Biochemist: What surface does this antibody Fv cover on its target, the protein with UniProt accession O46895?

The target sequence is: MGSNKIKNLVQYEIQDFVSLNKMDTKSHDSLNLNVSKKSRYLLHRVLTNQLINNRSGNACTKTRSEVEGGGKKPWKQKGTGNARAGSSNSPLWKGGGVTFGPKPRTFSNKTNKKERLLALTTALYLKSNNTKVINLDNLDFTNLKTRDLVIKCSNLIENYKKDQKILFVAEPTASGLWRYVKNISNVDLIYTTGLDLKKILQAHHIIFTCKALNDVKEVFNEQ

The starting Fv is: VH: EVQLVESGGGLVKPGGSLRLSCAASGFTFDDYYMHWVRQAPGKGLEWVGEIYRKSGWTDYNEKFKSRFTISLDNSKNTLYLQMGSLRAEDTAVYYCARESYTLYDWGPGYYFDSWGQGTTVTVSS VL: DIVMTQSPDSLAVSLGERATISCKASQSVDNSGSSYMNWYQQKPGQPPKLLIYDASNRATGIPARFSGSGSGTDFTLTISSLEPEDFATYYCQQESDWPKTFGQGTKLEIK

Here is the predicted structure of the unmutated complex.
């Protein structure tokens, strides 16, 4: 699997979130992202594991149709795939005859961690043209209102549509940002200490803070 | 309604170049992997390569990788296939196709759910 | 590359009769409990049309007389009672690995 990945350099123009005063200083930053050659299969497998783990607690409750029918459309077909219309409420069980399952019951967390990290970098690469980096250094939180944040997001994102999901990725010390994001229904926030594949995939636009971008460089380089 | 319309086919001499276009409408172009697939006269289908708009990701059948380039027009929903160093065996109908998979819709399977009508490339002296 | 071999290359069948087309992959196209095998129909002068995905699932709008089966390396497309519109060329296609590959095609003709 290591030989089935490609490093890709992604460059981002850093935008001043408070650039109403025509600040024209331009700067750039970049990420080297490992990308799986079989990205769709990797993302499917890691996402499925994340969804199963979120429902863990009792084996007999996690395969109920409410999970598959509850708006989760994909992935019984992709992994178990027999229904066409995305109604995959026949989860592929570990049938008695399927013993080759590359289920990592015997594998350490290192194997799962490597795979999750490759899925995260792959997902970020595949969304790179809809990812922006902002500088928050000049933002005065004492005068910021939720309405102002919405307006800035709509100005930041070209051809923005209100049914599109926006995901902020911020450093853990950016707690002031969460206070405003939590009140906006199509906007979500994750911190660099808790990168989440599902939220990255669901996002139509991803917005990093500069500090968050630096954090993820260290996270992805510690591979 | 999903529509894919290829154009740019024609007669070209061996060693020449040609650029095919595929105009897409009726769907959010950026959400899908787009593909080129070709079919030589009387022969089967052959995958040429793929592109994903939101990253610029491309991948190719190795037999074409040195001579063919897939690209997109950033201002239009238009897919391109730039073909160089053309040979007689490149004579085919070239289709653009949309893959069913998106990063937002994790629905059933991976297949080509929409195809254009094709454009014919003839490479001969 | 996964080589897809269909048999027969052509098949002549009377209206209302059953047609069976096989496809063999040079290596397994199974992954995580799914068989990544699709079937397409192509009529002269037209692009391919999806019939079956993931070995056995009918695409939307495809009549019940079309069915697919198989796993691993061996797959079958069955048309239970042929209609006039079913005379076409049929292709299997694998989605298990890159490059994506198609069978050479099976031409179904009226007898």
């Amino acid at each position: 699997m290591g030989s089935n990945k490609i490093k890709n350099l992604v460059q981002y123009e850093i935008q001043d979130f408070v650039s109403l005063n025509k600040m024209d200083t331009k700067s750039h930053d970049s990420l080297n992202l490992n990308v799986s050659k079989k990205s769709r299969y990797l993302l499917h497998r890691v996402l499925t594991n994340q969804l199963i783990n979120n429902r863990s607690g009792n084996a007999c409750t996690k395969t109920r149709s409410e999970v598959e029918g509850g708006g989760k459309k994909p992935w019984k077909q992709k992994g178990t795939g027999n229904a066409r219309a995305g109604s995959s409420n026949s989860p592929l069980w570990k049938g008695g005859g399927v013993t080759f399952g590359p289920k990592p019951r015997t594998f350490s967390n290192k194997t799962n961690k490597k795979e999750r990290l490759l899925a995260l970098t792959t997902a970020l690469y595949l969304k790179s043209n809809n990812t922006k980096v902002i500088n928050l250094d000049n933002l005065d939180f004492t005068n910021l209102k939720t309405r102002d944040l919405v307006i800035k997001c709509s100005n930041l994102i070209e051809n923005y549509k209100k049914d599109q999901k926006i995901l902020f990725v911020a450093e853990p010390t950016a707690s002031g940002l969460w206070r405003y994001v939590k009140n906006i229904s199509n906007v979500d926030l994750i911190y660099t200490t808790g990168l989440d594949l599902k939220k990255i995939l669901q996002a139509h636009h991803i917005i990093f803070t500069c500090k968050a971008l630096n954090d993820v460089k260290e996270v992805f380089n510690e591979q | 309604e999903v529509q894919l319309v290829e154009s740019g086919g024609g007669l070209v001499k061996p060693g020449g170049s040609l650029r095919l276009s595929c105009a897409a409408s009726g769907f959010t172009f950026d959400d899908y992997y787009m593909h080129w697939v070709r079919q030589a006269p009387g022969k089967g289908l052959e995958w040429v390569g793929e592109i994903y708009r939101k990253s610029g990701w491309t991948d190719y059948n190795e037999k074409f990788k040195s001579r063919f380039t897939i690209s997109l027009d950033n201002s239009k929903n238009t897919l391109y296939l730039q073909m160089g160093s053309l040979r007689a065996e490149d004579t085919a109908v070239y289709y653009c196709a949309r893959e069913s998979y998106t990063l937002y819709d994790w629905g059933p399977g991976y297949y080509f759910d929409s195809w254009g009508q094709g454009t014919t490339v003839t490479v001969s002296s | 590359d996964i080589v897809m071999t269909q048999s027969p290359d052509s098949l002549a069948v009377s209206l209302g009769e059953r047609a069976t087309i096989s496809c063999k992959a040079s290596q397994s196209v199974d992954n995580s409990g799914s068989s990544y095998m699709n079937w397409y129909q192509q009529k002269p002068g037209q692009p391919p049309k999806l019939l079956i995905y993931d070995a056995s699932n009918r695409a939307t709008g495809i009549p019940a007389r079309f069915s697919g089966s198989g796993s691993g390396t061996d797959f079958t497309l069955t048309i239970s009672s042929l209609e006039p519109e079913d005379f076409a060329t049929y292709y299997c296609q694998q989605e298990s690995d890159w490059p994506k590959t198609f069978g050479q095609g099976t031409k179904l003709e009226i007898k």

Structural biologist: It covers a basic stretch around Lys38, Arg40 and Tyr41, a patch from Tyr125 to Asn130, and another from Leu201 to His204. All structures and outcomes here are computed estimates, not measurements. H: and L: mark the binder's heavy and light chains, target residues have no prefix, and numbering is sequential along each chain.

Biochemist: How does the variant H:G56N/L:K100H fare?

Structural biologist: It is inferior to the start by the score. In CDR-H2, H:Asn56 only grazes Tyr125 and Asn129, as the glycine does. In CDR-L3, histidine replaces a positive charge close to Arg40 and brushes Tyr41. The pose shifts, adding hydrogen bonds elsewhere but parting L:Trp98 from Arg40. Neither edit can be blamed alone.

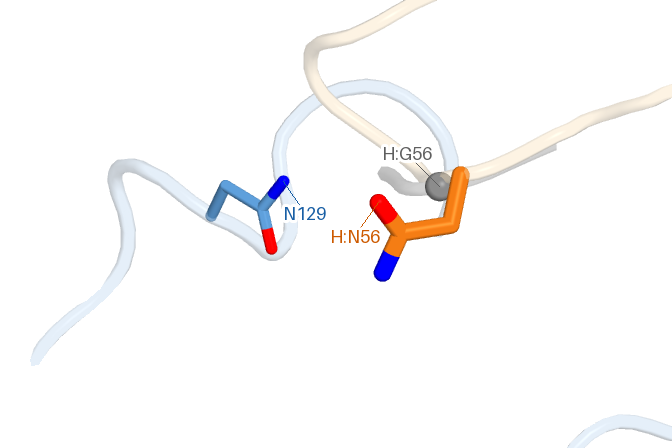
H:G56N is shown near Asn129, with the old side chain gray, the new one orange and the target blue. Dashes in these pictures mark polar contacts in a single prediction; the text counts only contacts that most of the models share.

Biochemist: What about H:L103W/L:K100H?

Structural biologist: By the score, it is far inferior. H:Leu103 in CDR-H3 nestles against Leu126, Lys127 and Leu201, whereas the variant has no reliable placement. Since the previous variant keeps a pose with L:His100, I suspect tryptophan is too bulky here.

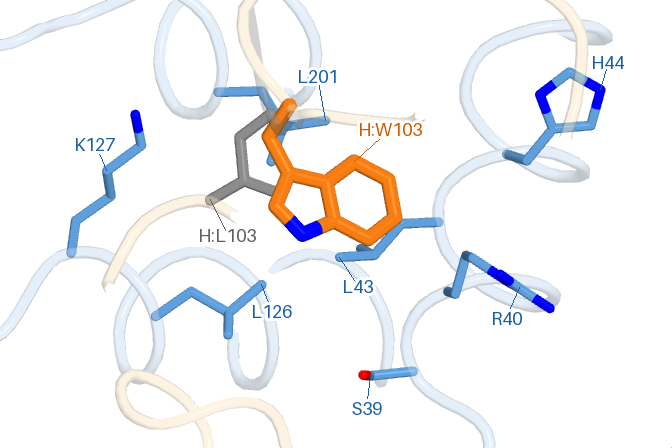
H:L103W is shown with target residues including Leu126, Lys127 and Leu201.

Biochemist: And H:S55F/L:Y36S?

Structural biologist: That pair is inferior by the score. Originally, H:Ser55 lies against Tyr125 and Leu126, and L:Tyr36 in CDR-L1 against Tyr41. The new pose is uncertain, so crowding at one site and lost aromatic packing at the other are only possibilities.

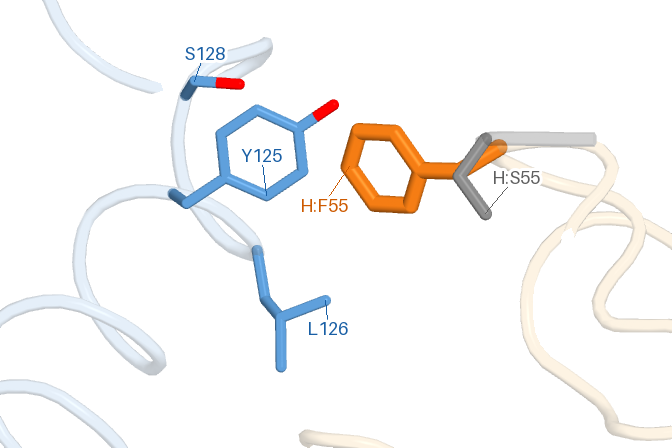
H:S55F is shown by Tyr125, Leu126 and Ser128, with the old binder laid onto the new pose.

Biochemist: What comes of L:E95S/L:K100Y?

Structural biologist: It is superior by the score and becomes the best design so far. L:Ser95 keeps the backbone hydrogen bond to Tyr41, while L:Tyr100 skims Arg40 without the lysine's positive charge. The pose shifts, adding backbone hydrogen bonds between H:Trp106 and His44 and between L:Ser96 and Tyr41. Relief of repulsion is plausible, though the edits are not separated.

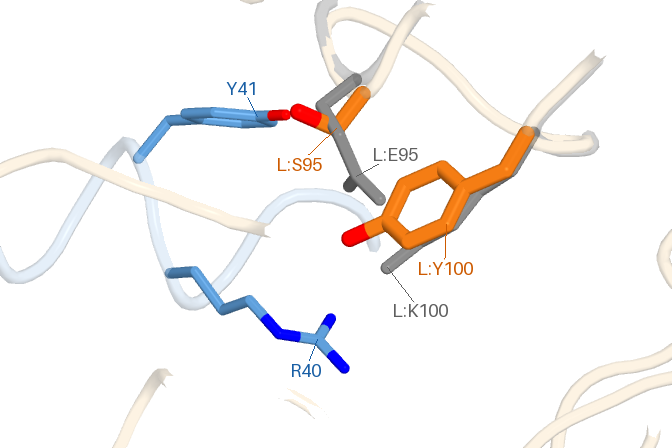
L:E95S/L:K100Y is shown with Arg40 and Tyr41.

Biochemist: With those carried forward, what does L:Y36V do?

Structural biologist: The result is far inferior by the score, with no dependable pose. Valine is hydrophobic but short, and probably cannot replace the ring that rests against Tyr41.

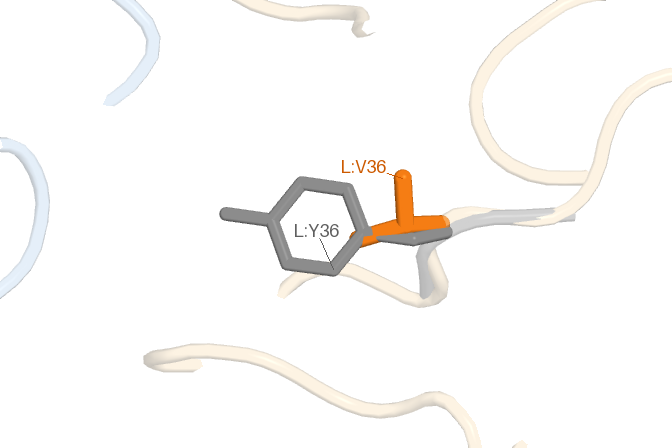
L:Y36V is shown with the old binder laid onto the new pose.

Biochemist: How about H:S55G/L:Y100K?

Structural biologist: It is far inferior by the score to the best design so far, and cannot be placed with confidence. Glycine removes the side chain that meets Tyr125 and Leu126 and may loosen the loop. Lysine restores a positive charge at the position near Arg40. Either could contribute.

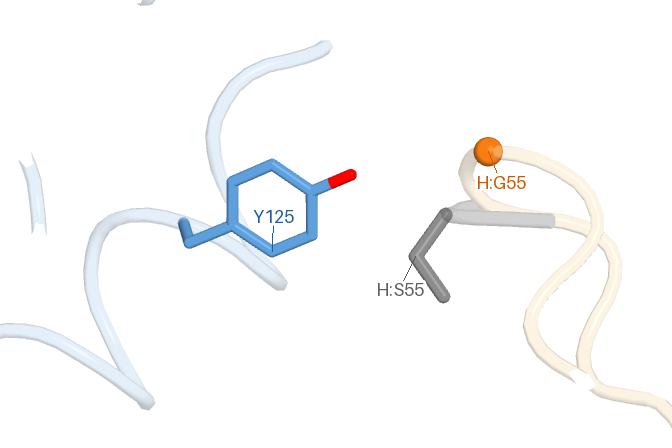
H:S55G is shown beside Tyr125, with the old binder laid onto the new pose.

Biochemist: What happens with H:R53S?

Structural biologist: It is about level by the score and is not kept. This CDR-H2 position makes a backbone hydrogen bond to Asn129 with either residue, suggesting the arginine side chain is dispensable. New hydrogen bonds to Tyr125 may offset lost packing on Asn130, Leu201 and Gln202.

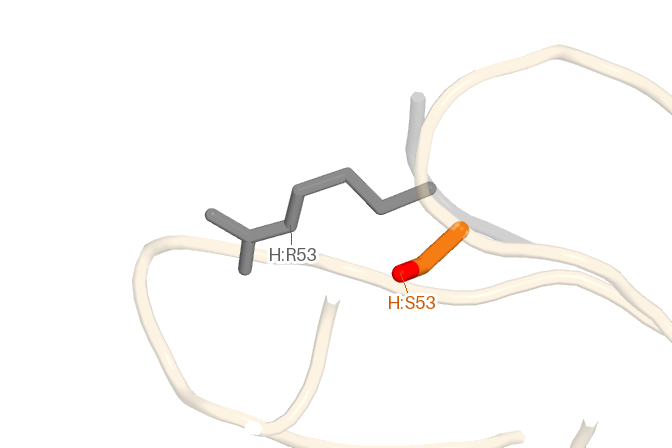
H:R53S is shown in close-up.

Biochemist: And H:Y33F, in CDR-H1?

Structural biologist: That variant is far inferior by the score. H:Tyr33 lies against Arg40, and although phenylalanine keeps the ring, no trustworthy pose emerges. Only the hydroxyl is missing, so I infer that it has an important polar role.

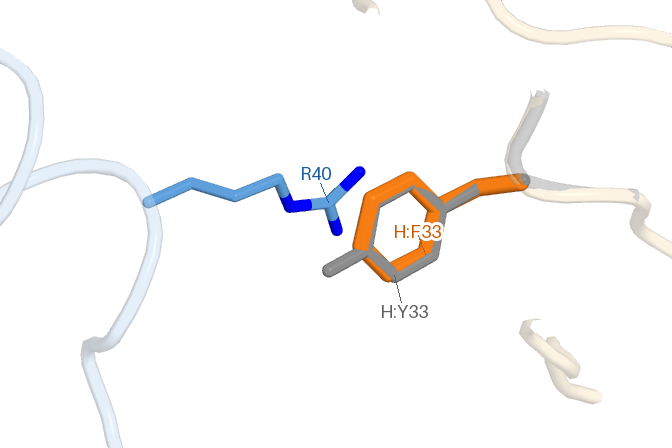
H:Y33F is shown beside Arg40, with the old binder laid onto the new pose.

Biochemist: Where does H:E50L land?

Structural biologist: It comes out far inferior by the score. H:Glu50 in CDR-H2 forms a salt bridge with Arg40, and with leucine the pose is unresolved. A nonpolar side chain presumably leaves the arginine's charge less well compensated.

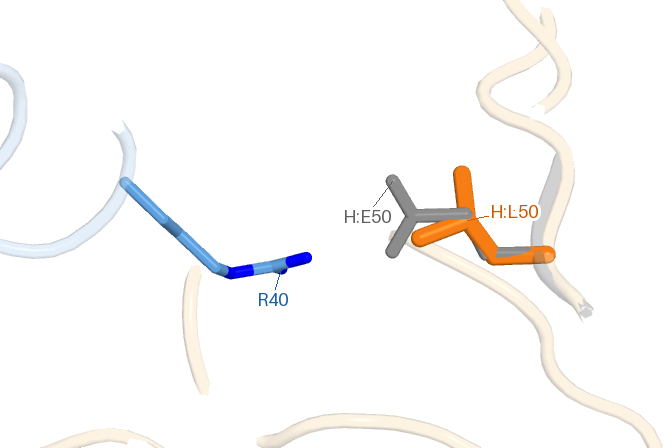
H:E50L is shown beside Arg40, with the old binder laid onto the new pose.

Biochemist: What does H:R53P give?

Structural biologist: By the score it is superior, making it the best design so far. The backbone hydrogen bond to Asn129 persists, and H:Lys54 loses its packing on Asn130, so the contacts do not explain the gain. Since serine here changes little, proline may help by stiffening the loop in a suitable shape.

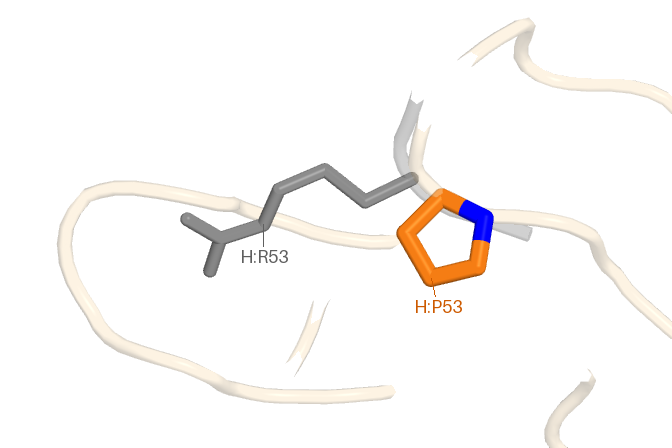
H:R53P is shown in close-up.

Biochemist: On that background, how does H:Y104W/L:S96M/L:W98E do?

Structural biologist: It is far inferior by the score, and its placement is unreliable. Before the edits, H:Tyr104 contacts Gln202 and His204, L:Ser96 has a backbone hydrogen bond to Tyr41, and L:Trp98 spans Lys38, Arg40 and Tyr41. Trading that broad ring for glutamate may be costly even beside basic residues, but no edit is isolated.

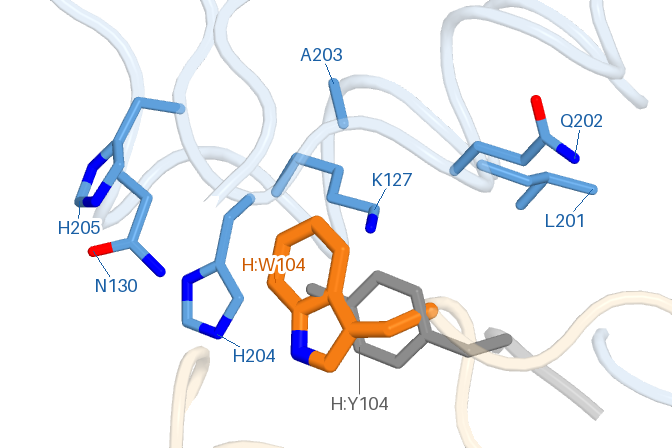
H:Y104W is shown with target residues including Lys127, Gln202 and His204.

Biochemist: And H:Y104W/L:S32H?

Structural biologist: This one is inferior by the score. H:Trp104 gives up the packing on Gln202 and His204 and only grazes Lys127 and Leu201. Where serine has no steady contact, L:His32 hydrogen-bonds to Tyr41 and leans on Arg45, but H:Tyr110 and L:Tyr36 both lose their packing on Tyr41. The losses apparently outweigh the gains.

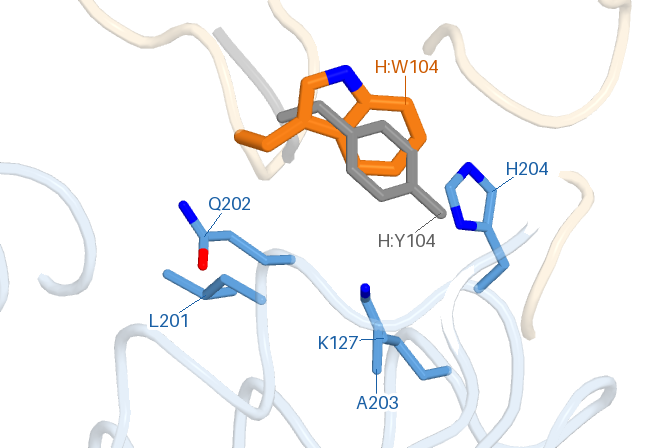
H:Y104W is shown with Lys127, Leu201, Gln202, Ala203 and His204.

Biochemist: What about H:K54S/H:Y101F/L:N31Y?

Structural biologist: Together they are superior by the score, and all are carried forward. H:Ser54 keeps the backbone-to-backbone bond with Asn129 and adds a hydrogen bond to Asn130. H:Phe101 rests on Arg40 as the tyrosine does. Where asparagine only brushes Tyr41, L:Tyr31 packs against it and hydrogen-bonds to its backbone and to Arg45. The pose shifts, bringing H:Trp106 onto Leu43 and His44 while some packing elsewhere is lost, including that of H:Leu103 on Leu201. The tyrosine's longer reach is an attractive explanation, but credit belongs to the set.

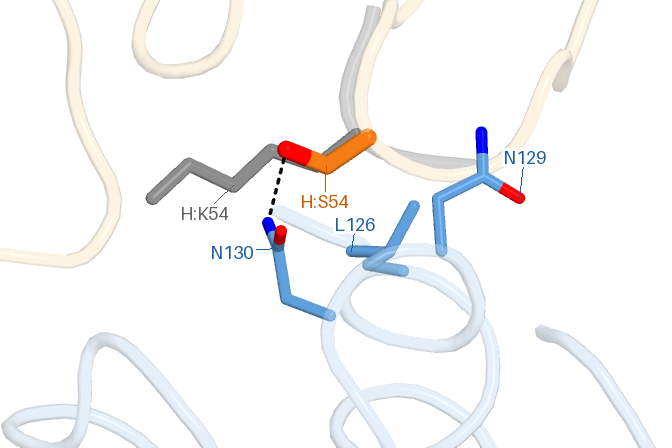
H:K54S is shown with Leu126, Asn129 and Asn130.

Biochemist: How does H:F101Y/H:L103M/L:Y31N compare?

Structural biologist: It is far inferior by the score, with no convincing pose. It returns a hydroxyl to the ring by Arg40, removes the tyrosine that meets Tyr41 and Arg45, and swaps the leucine against Leu126 and Lys127 for flexible methionine. Earlier designs hold a pose with H:Tyr101 and L:Asn31, which casts suspicion on methionine without isolating it.

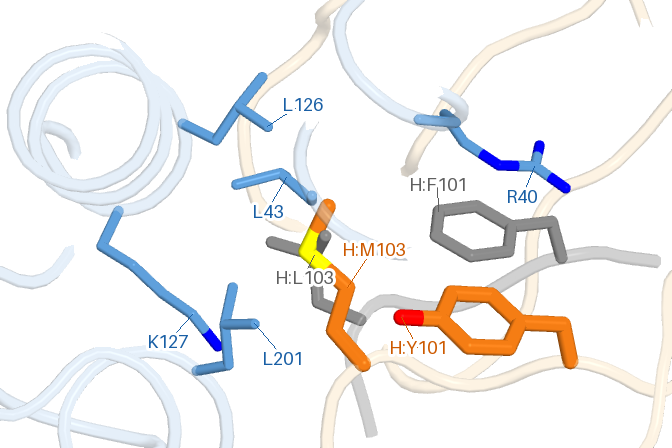
H:F101Y/H:L103M is shown with target residues including Arg40, Leu126 and Lys127.

Biochemist: Which design is best overall?

Structural biologist: The one carrying H:R53P/H:K54S/H:Y101F/L:N31Y/L:E95S/L:K100Y. It is far superior to the start by the score, and its predicted interface is moderately confident.

Its sequence is: VH: EVQLVESGGGLVKPGGSLRLSCAASGFTFDDYYMHWVRQAPGKGLEWVGEIYPSSGWTDYNEKFKSRFTISLDNSKNTLYLQMGSLRAEDTAVYYCARESFTLYDWGPGYYFDSWGQGTTVTVSS VL: DIVMTQSPDSLAVSLGERATISCKASQSVDYSGSSYMNWYQQKPGQPPKLLIYDASNRATGIPARFSGSGSGTDFTLTISSLEPEDFATYYCQQSSDWPYTFGQGTKLEIK

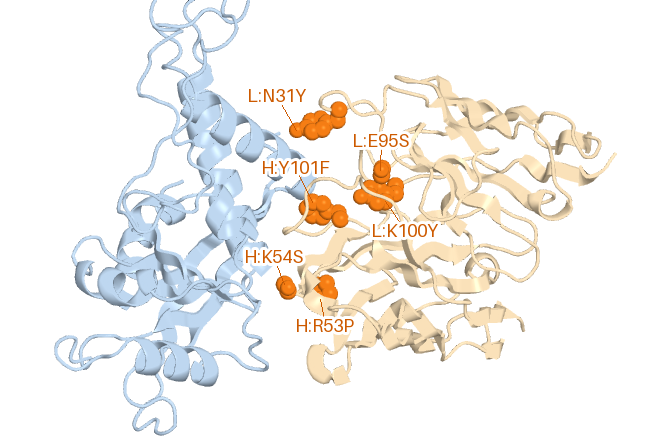
The whole final complex is shown with the target pale blue, the binder pale orange and side chains that differ from the start as orange spheres.

Biochemist: So what does this target want from a binder?

Structural biologist: The predictions favor surrounding Arg40 with acids, H:Glu50 and H:Glu99, and with rings: H:Tyr33, H:Phe101, H:Tyr110 and L:Trp98. H:Tyr33 also hydrogen-bonds to Ser39 in the final model, which may explain the value of its hydroxyl. For Tyr41 they favor tyrosines at L:31 and L:36, with backbone hydrogen bonds involving CDR-L3, where L:Asp97 also pairs with Lys38.

Along Tyr125 to Asn130, they favor proline at H:53 followed by small polar serines, with H:Trp57 against Tyr125. In CDR-H3, H:Leu103 covers Leu126 and Lys127, H:Tyr104 reaches Gln202 and His204, and H:Trp106 meets a leucine-rich patch.

Single edits argue most clearly against removing the acid at H:50, the hydroxyl at H:33 or the ring at L:36. More tentatively, combined edits disfavor a positive charge at L:100 and replacing H:Ser55, H:Leu103, H:Tyr104 or L:Trp98.